Point mutations in a minibinder against a YtkA-like domain-containing protein

The surface covered by the binder lay mostly on loops of the target, a YtkA-like domain-containing protein from Campylobacterales. It comprised a stretch rich in proline, glycine and methionine, a segment in which aspartate and arginine flank a methionine, and a valine on another loop. All structures and effects were computed rather than measured, each effect resting on how a structure prediction model rated the interface.

Target sequence: MKSKFILVAMLLASLSFGAAWEQSASVQNIKAAVSSNKPLVVGRNELVVTLKQQNKPIENAVVEVKAFMPAMPGMPAMESRGKAVRQGHGSYKTTVSLDMRGTWQLHIFVTTKEGKKYRLKTSATI

Starting binder sequence: DPMGEPPSEEVVREAIELLERMIRESEELEAVARKSLEVVKMYVGAGALKEAFVKLLKHLLREHKKYKKRHPEFYDKLVRIYEKAKQ

This is the structural model for those sequences.
């Protein structure tokens, strides 16, 4: 009985979580969830951005993600941009390169079908 | 699908050795070389990929450029390491 419950709880937790990595951002009434099905690695990472406005999926947007590590004394800034491909249901998929361990800023640029522009910010530490 | 390519171990070693030599042999270069060495070691410790390491070496060339006239041997070797890193 306990082992069946533990197995079911582990399976439900996996199904309900759905992502190995996730962060969120918001600006005004726009919310973004940025996720990956795999733990983030040094190198190329596939990200899914899910966009909502007032809890309604944002369809047909142009989405770009910038991974950015700012310049510091003695080291140059690093940047990777990924234009996202629409997946439907407010989801957009892209790839960015995180070329060393550390904390990266993630900037999500959204242009709606009406031409309104938004920038959302979050981070990834790897 | 493999991760991105790491920098050559030989290139990393040569960069560190050159910076250490600058520190030992030149009072004028000591401060900039110590700073450069700290950043190189930080990149290595962070698992920086080849492209990141190449960009760092390019940045170091810019920071060391004002010493080129008085220290051409050190500067020219840093250039050679940068060119090797790109291959």

The 87-residue binder met this surface through helix 2, helix 3 and the loop between them. On helix 2, V39 lay against target G74 and M75, Y43 against target M75 and M100, and A46 against target M100 and R101. Each variant added one mutation to the baseline, the best design up to that point, and was compared with it.

H59I replaced a histidine on binder helix 3 that rested against target G74 and P76. The mutation was expected to reduce affinity greatly. The variant could not be placed on the target with confidence. A branched aliphatic side chain may have been a poor substitute for the flat, polar ring.

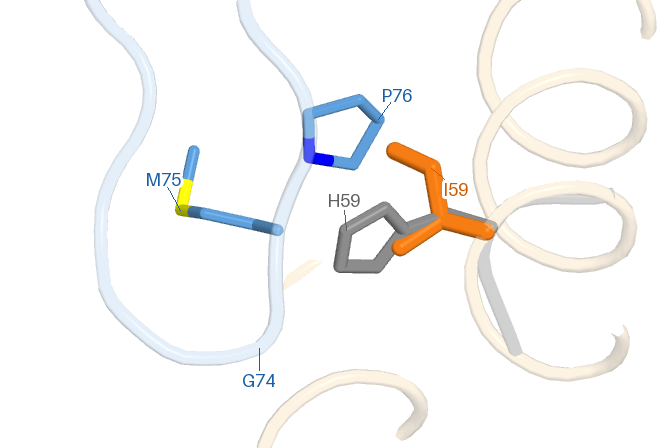
H59I laid onto the baseline pose near target G74, M75 and P76, with the old side chain in gray, the new one in orange and target residues in blue. Throughout, dashed lines are the polar contacts of just the one model drawn; the text counts only contacts that most of the models share.

In the binder's loop, L49F altered a leucine that touched target V42 and D99 and formed a backbone hydrogen bond with D99. A large reduction in affinity was expected. No reliable bound arrangement emerged, possibly because a rigid ring did not fit where the two backbones paired.

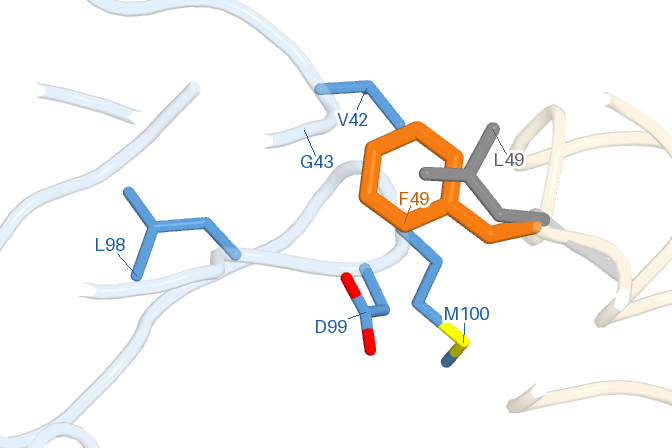
L49F superimposed on the baseline pose, with target V42, G43, L98, D99 and M100.

L49K put a lysine in place of the same leucine beside target V42 and D99. This change was expected to reduce affinity. The lysine kept both contacts and the backbone bond, reached target G43 and formed a salt bridge with D99. These added contacts did not explain the loss.

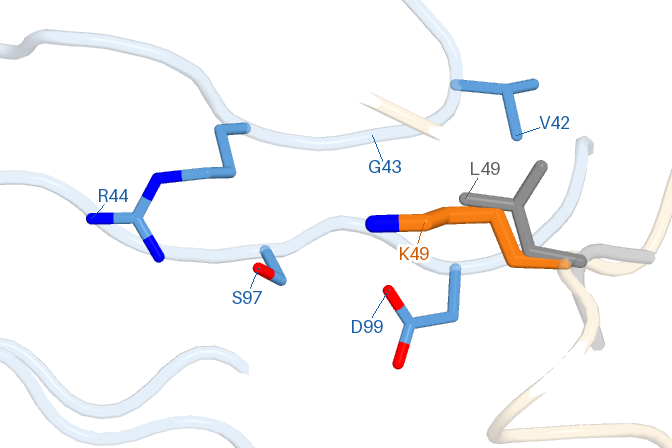
L49K among target V42, G43, R44, S97 and D99.

L56K introduced a charge on binder helix 3, where the leucine had only grazed target G74 and P76. Predicted affinity fell sharply, and the binder's position became uncertain. The leucine may have mattered mainly for supporting the binder's own helices.

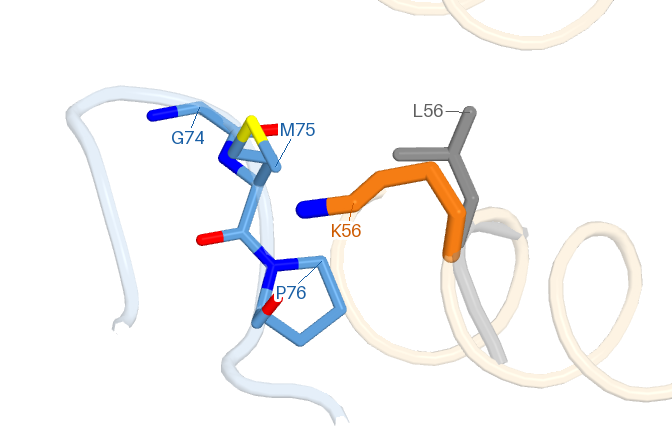
L56K laid onto the baseline pose beside target G74, M75 and P76.

Further along helix 3, E63H exchanged a glutamate that made marginal contact with target G74. The histidine was expected to reduce affinity severely. The complex was not modelled confidently, and the slight original contact offered little explanation.

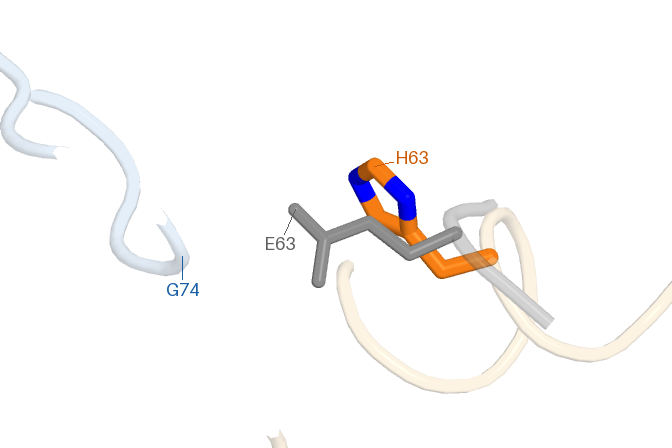
E63H next to target G74.

K35L changed a lysine on binder helix 2 that just reached target G74. The mutation was expected to enhance affinity, and the variant became the baseline. The leucine settled against target P73 and G74, while binder H59 lost its contact with G74. A nonpolar side chain probably suited the proline ring and glycine backbone better than a charged one.

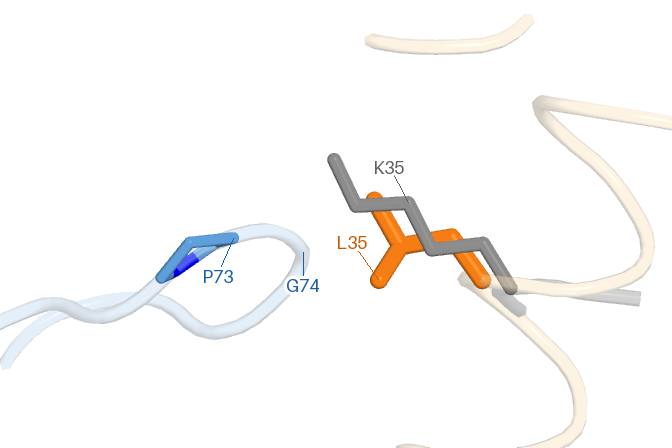
K35L with target P73 and G74.

E63Y substituted tyrosine for the binder glutamate at the edge of target G74. The expected result was a steep reduction in affinity. As with histidine, no dependable placement was obtained, which suggested that a ring was hard to accommodate here.

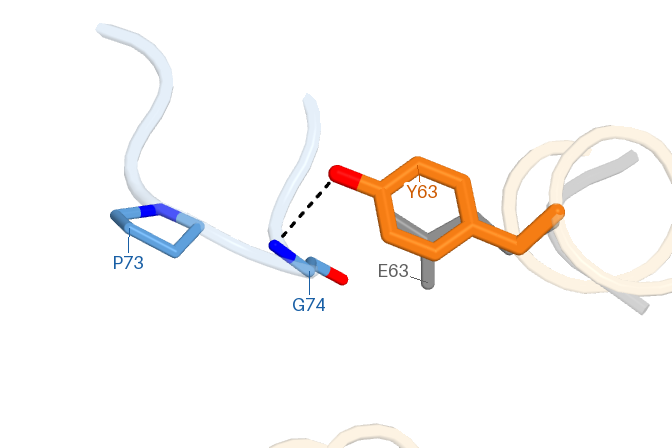
E63Y near target P73 and G74.

L49R placed an arginine in the binder loop, where leucine contacted target V42 and D99. Affinity was expected to remain about the same, and the leucine was retained. The arginine preserved the V42 contact and the backbone bond to D99 but formed no salt bridge. The contacts did not show why it fared better than lysine had.

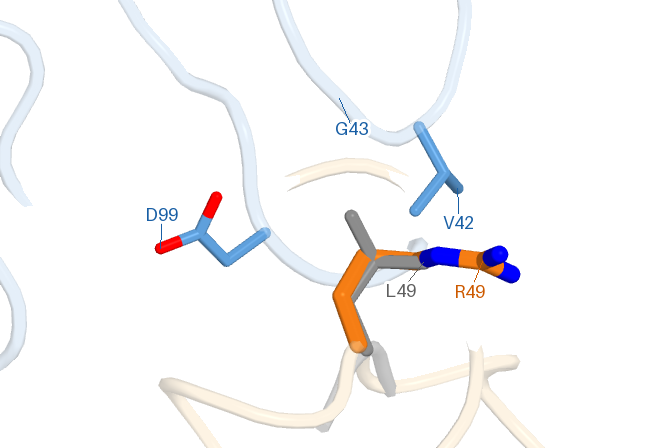
L49R beside target V42, G43 and D99.

A48N enlarged the neighboring binder alanine, which sat against target M100. It was expected to reduce affinity greatly, and the bound orientation was left unresolved. A larger, polar amide was probably ill suited to a close contact between a methyl group and methionine.

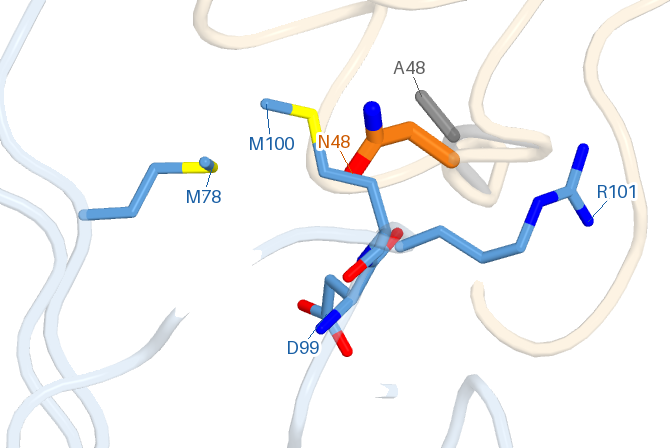
A48N superimposed on the baseline pose, with target M78, D99, M100 and R101.

L49K was then made in the baseline containing L35, again removing the leucine that lay against target V42 and D99. This time a large reduction in affinity was expected. The lysine held the V42 contact and the backbone bond, without the earlier salt bridge. Arginine had made the same contacts at no evident cost, so neither those contacts nor positive charge alone accounted for the result.

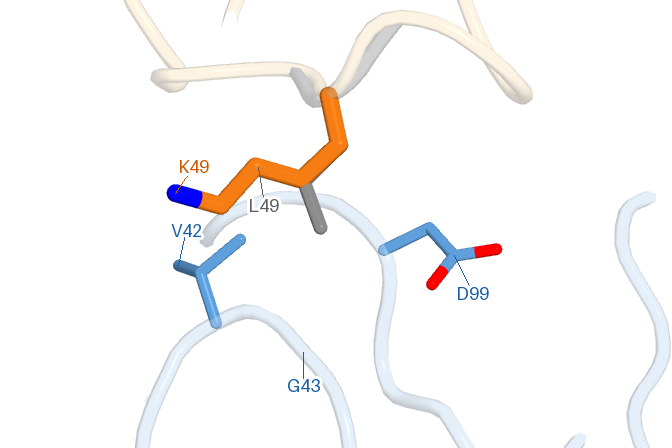
L49K with target V42, G43 and D99.

L56M substituted methionine for the binder leucine that skimmed target G74 and P76. The mutation was expected to reduce affinity sharply, and it yielded no trustworthy model of the complex. Taken with L56K, this suggested that the position depended on leucine's shape and that hydrophobicity alone was insufficient.

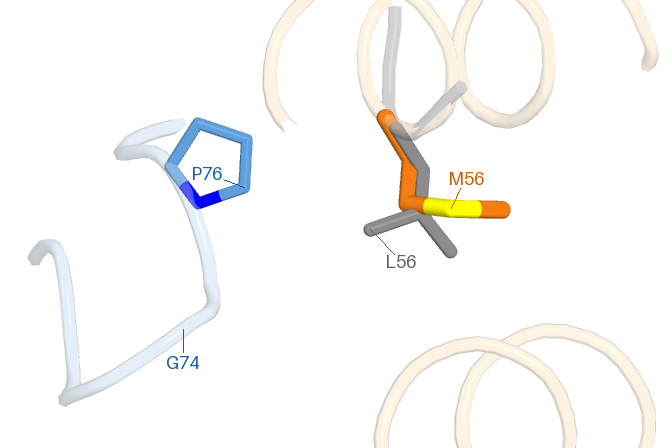
L56M near target G74 and P76.

H59F replaced the binder histidine, which in this baseline touched target M75 and P76. Much weaker affinity was predicted, and the variant could not be positioned reliably. Since neither isoleucine nor phenylalanine served, histidine's polarity or its smaller ring may have been important.

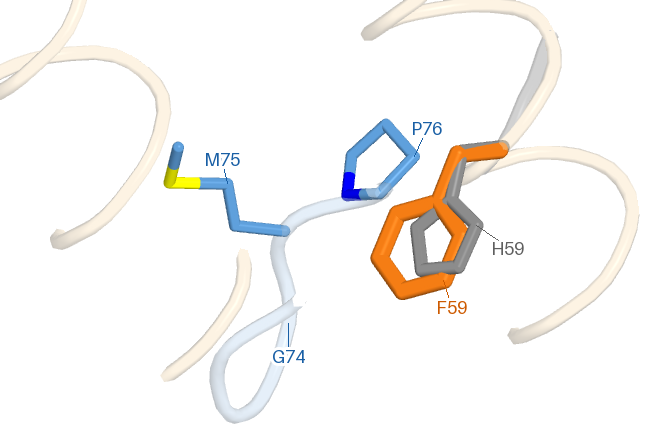
H59F laid onto the baseline pose beside target G74, M75 and P76.

G45E added a side chain to a glycine on binder helix 2 whose backbone was hydrogen bonded to target R101. Enhanced affinity was expected, and the mutation joined K35L in the baseline. The glutamate kept that bond and touched nothing new, leaving the gain unexplained by contacts. It may have stabilized the helix or been attracted to R101 from a distance.

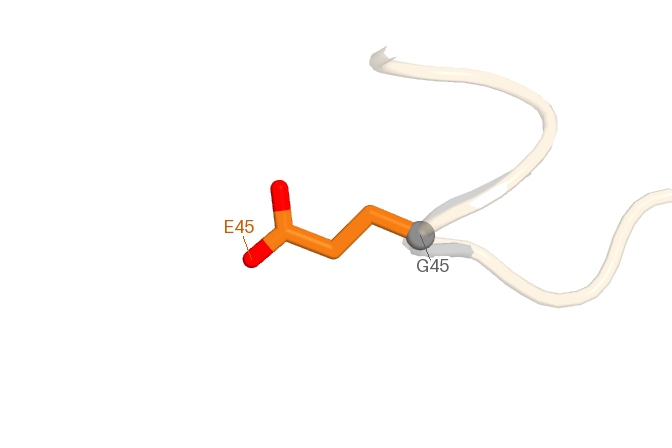
G45E, with no target residue close enough to be drawn.

L60I altered a leucine on binder helix 3 that lightly brushed target G74. Expected affinity was essentially unchanged, and the mutation was not kept. The isoleucine had no consistent contact with the target, while binder H59 regained its contact with G74. Position 60 appeared to contribute little directly.

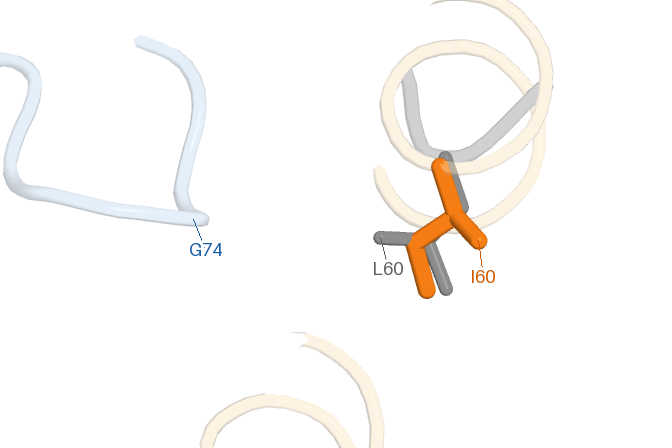
L60I next to target G74.

E51R reversed the charge of a glutamate on binder helix 3 that lay close to target D99. The mutation was expected to enhance affinity greatly and was carried forward. The arginine lay against D99, formed a salt bridge with it and hydrogen bonded to target S97. The gain probably came from replacing repulsion between two acidic groups with attraction.

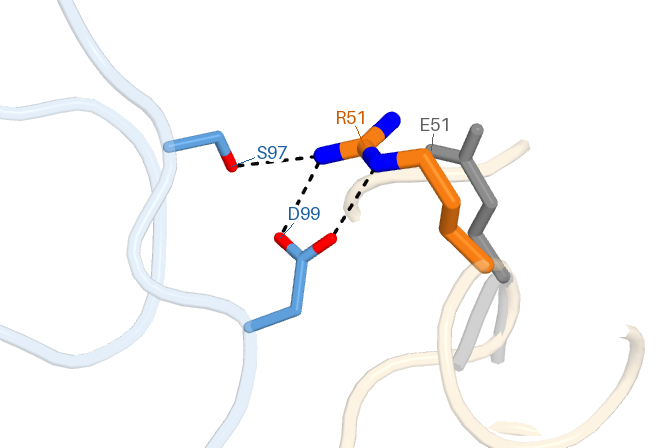
E51R with target S97 and D99.

E63K reversed the charge of the binder glutamate that barely reached target G74. No appreciable change in affinity was expected, and the baseline stood. The lysine made no persistent target contact. A flexible chain may have been easier to accommodate than the rings tried earlier, though those were tested in different baselines.

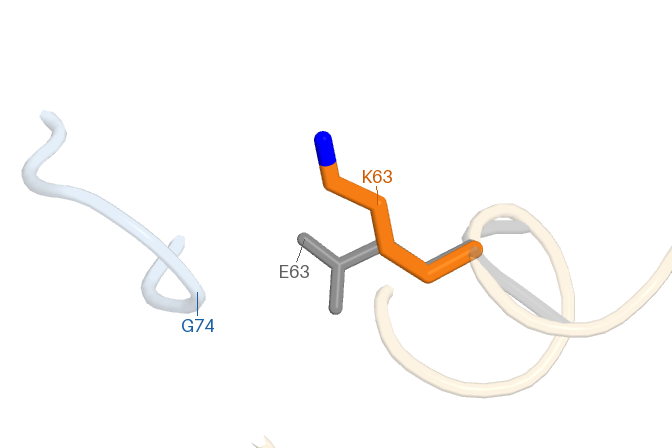
E63K next to target G74.

The best design combined K35L, G45E and E51R. Its interface was modelled confidently, and its expected affinity was far greater than that of the start.

Final binder sequence: DPMGEPPSEEVVREAIELLERMIRESEELEAVARLSLEVVKMYVEAGALKRAFVKLLKHLLREHKKYKKRHPEFYDKLVRIYEKAKQ

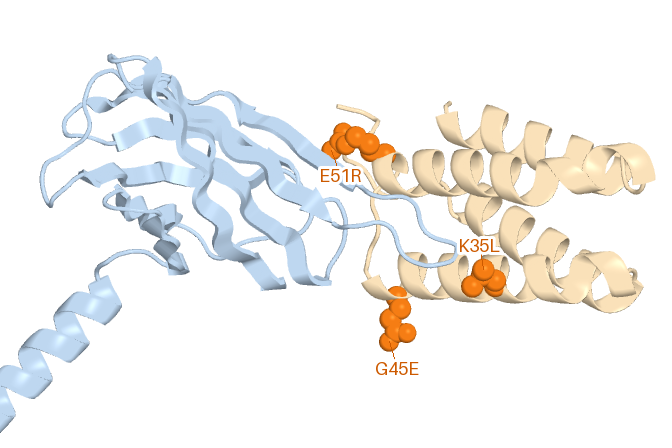
The final complex, with the target in pale blue, the binder in pale orange and side chains that differ from the start as orange spheres.

The predictions favored covering the target loop from P73 to P76 with nonpolar or aromatic side chains at binder positions 35, 39 and 43, together with histidine at 59 and leucine at 56. Against target M100 they favored the small binder residues A46 and A48, and against target V42 a leucine at 49, with arginine tolerated. The best design kept backbone hydrogen bonds from binder E45 and A46 to target R101 and from binder L49 to target D99, and set an arginine at 51 opposite target S97 and D99. The predictions disfavored glutamate at binder position 51, lysine at 35, 49 or 56, methionine at 56, asparagine at 48, isoleucine or phenylalanine at 59, and the rings tried at 49 and 63.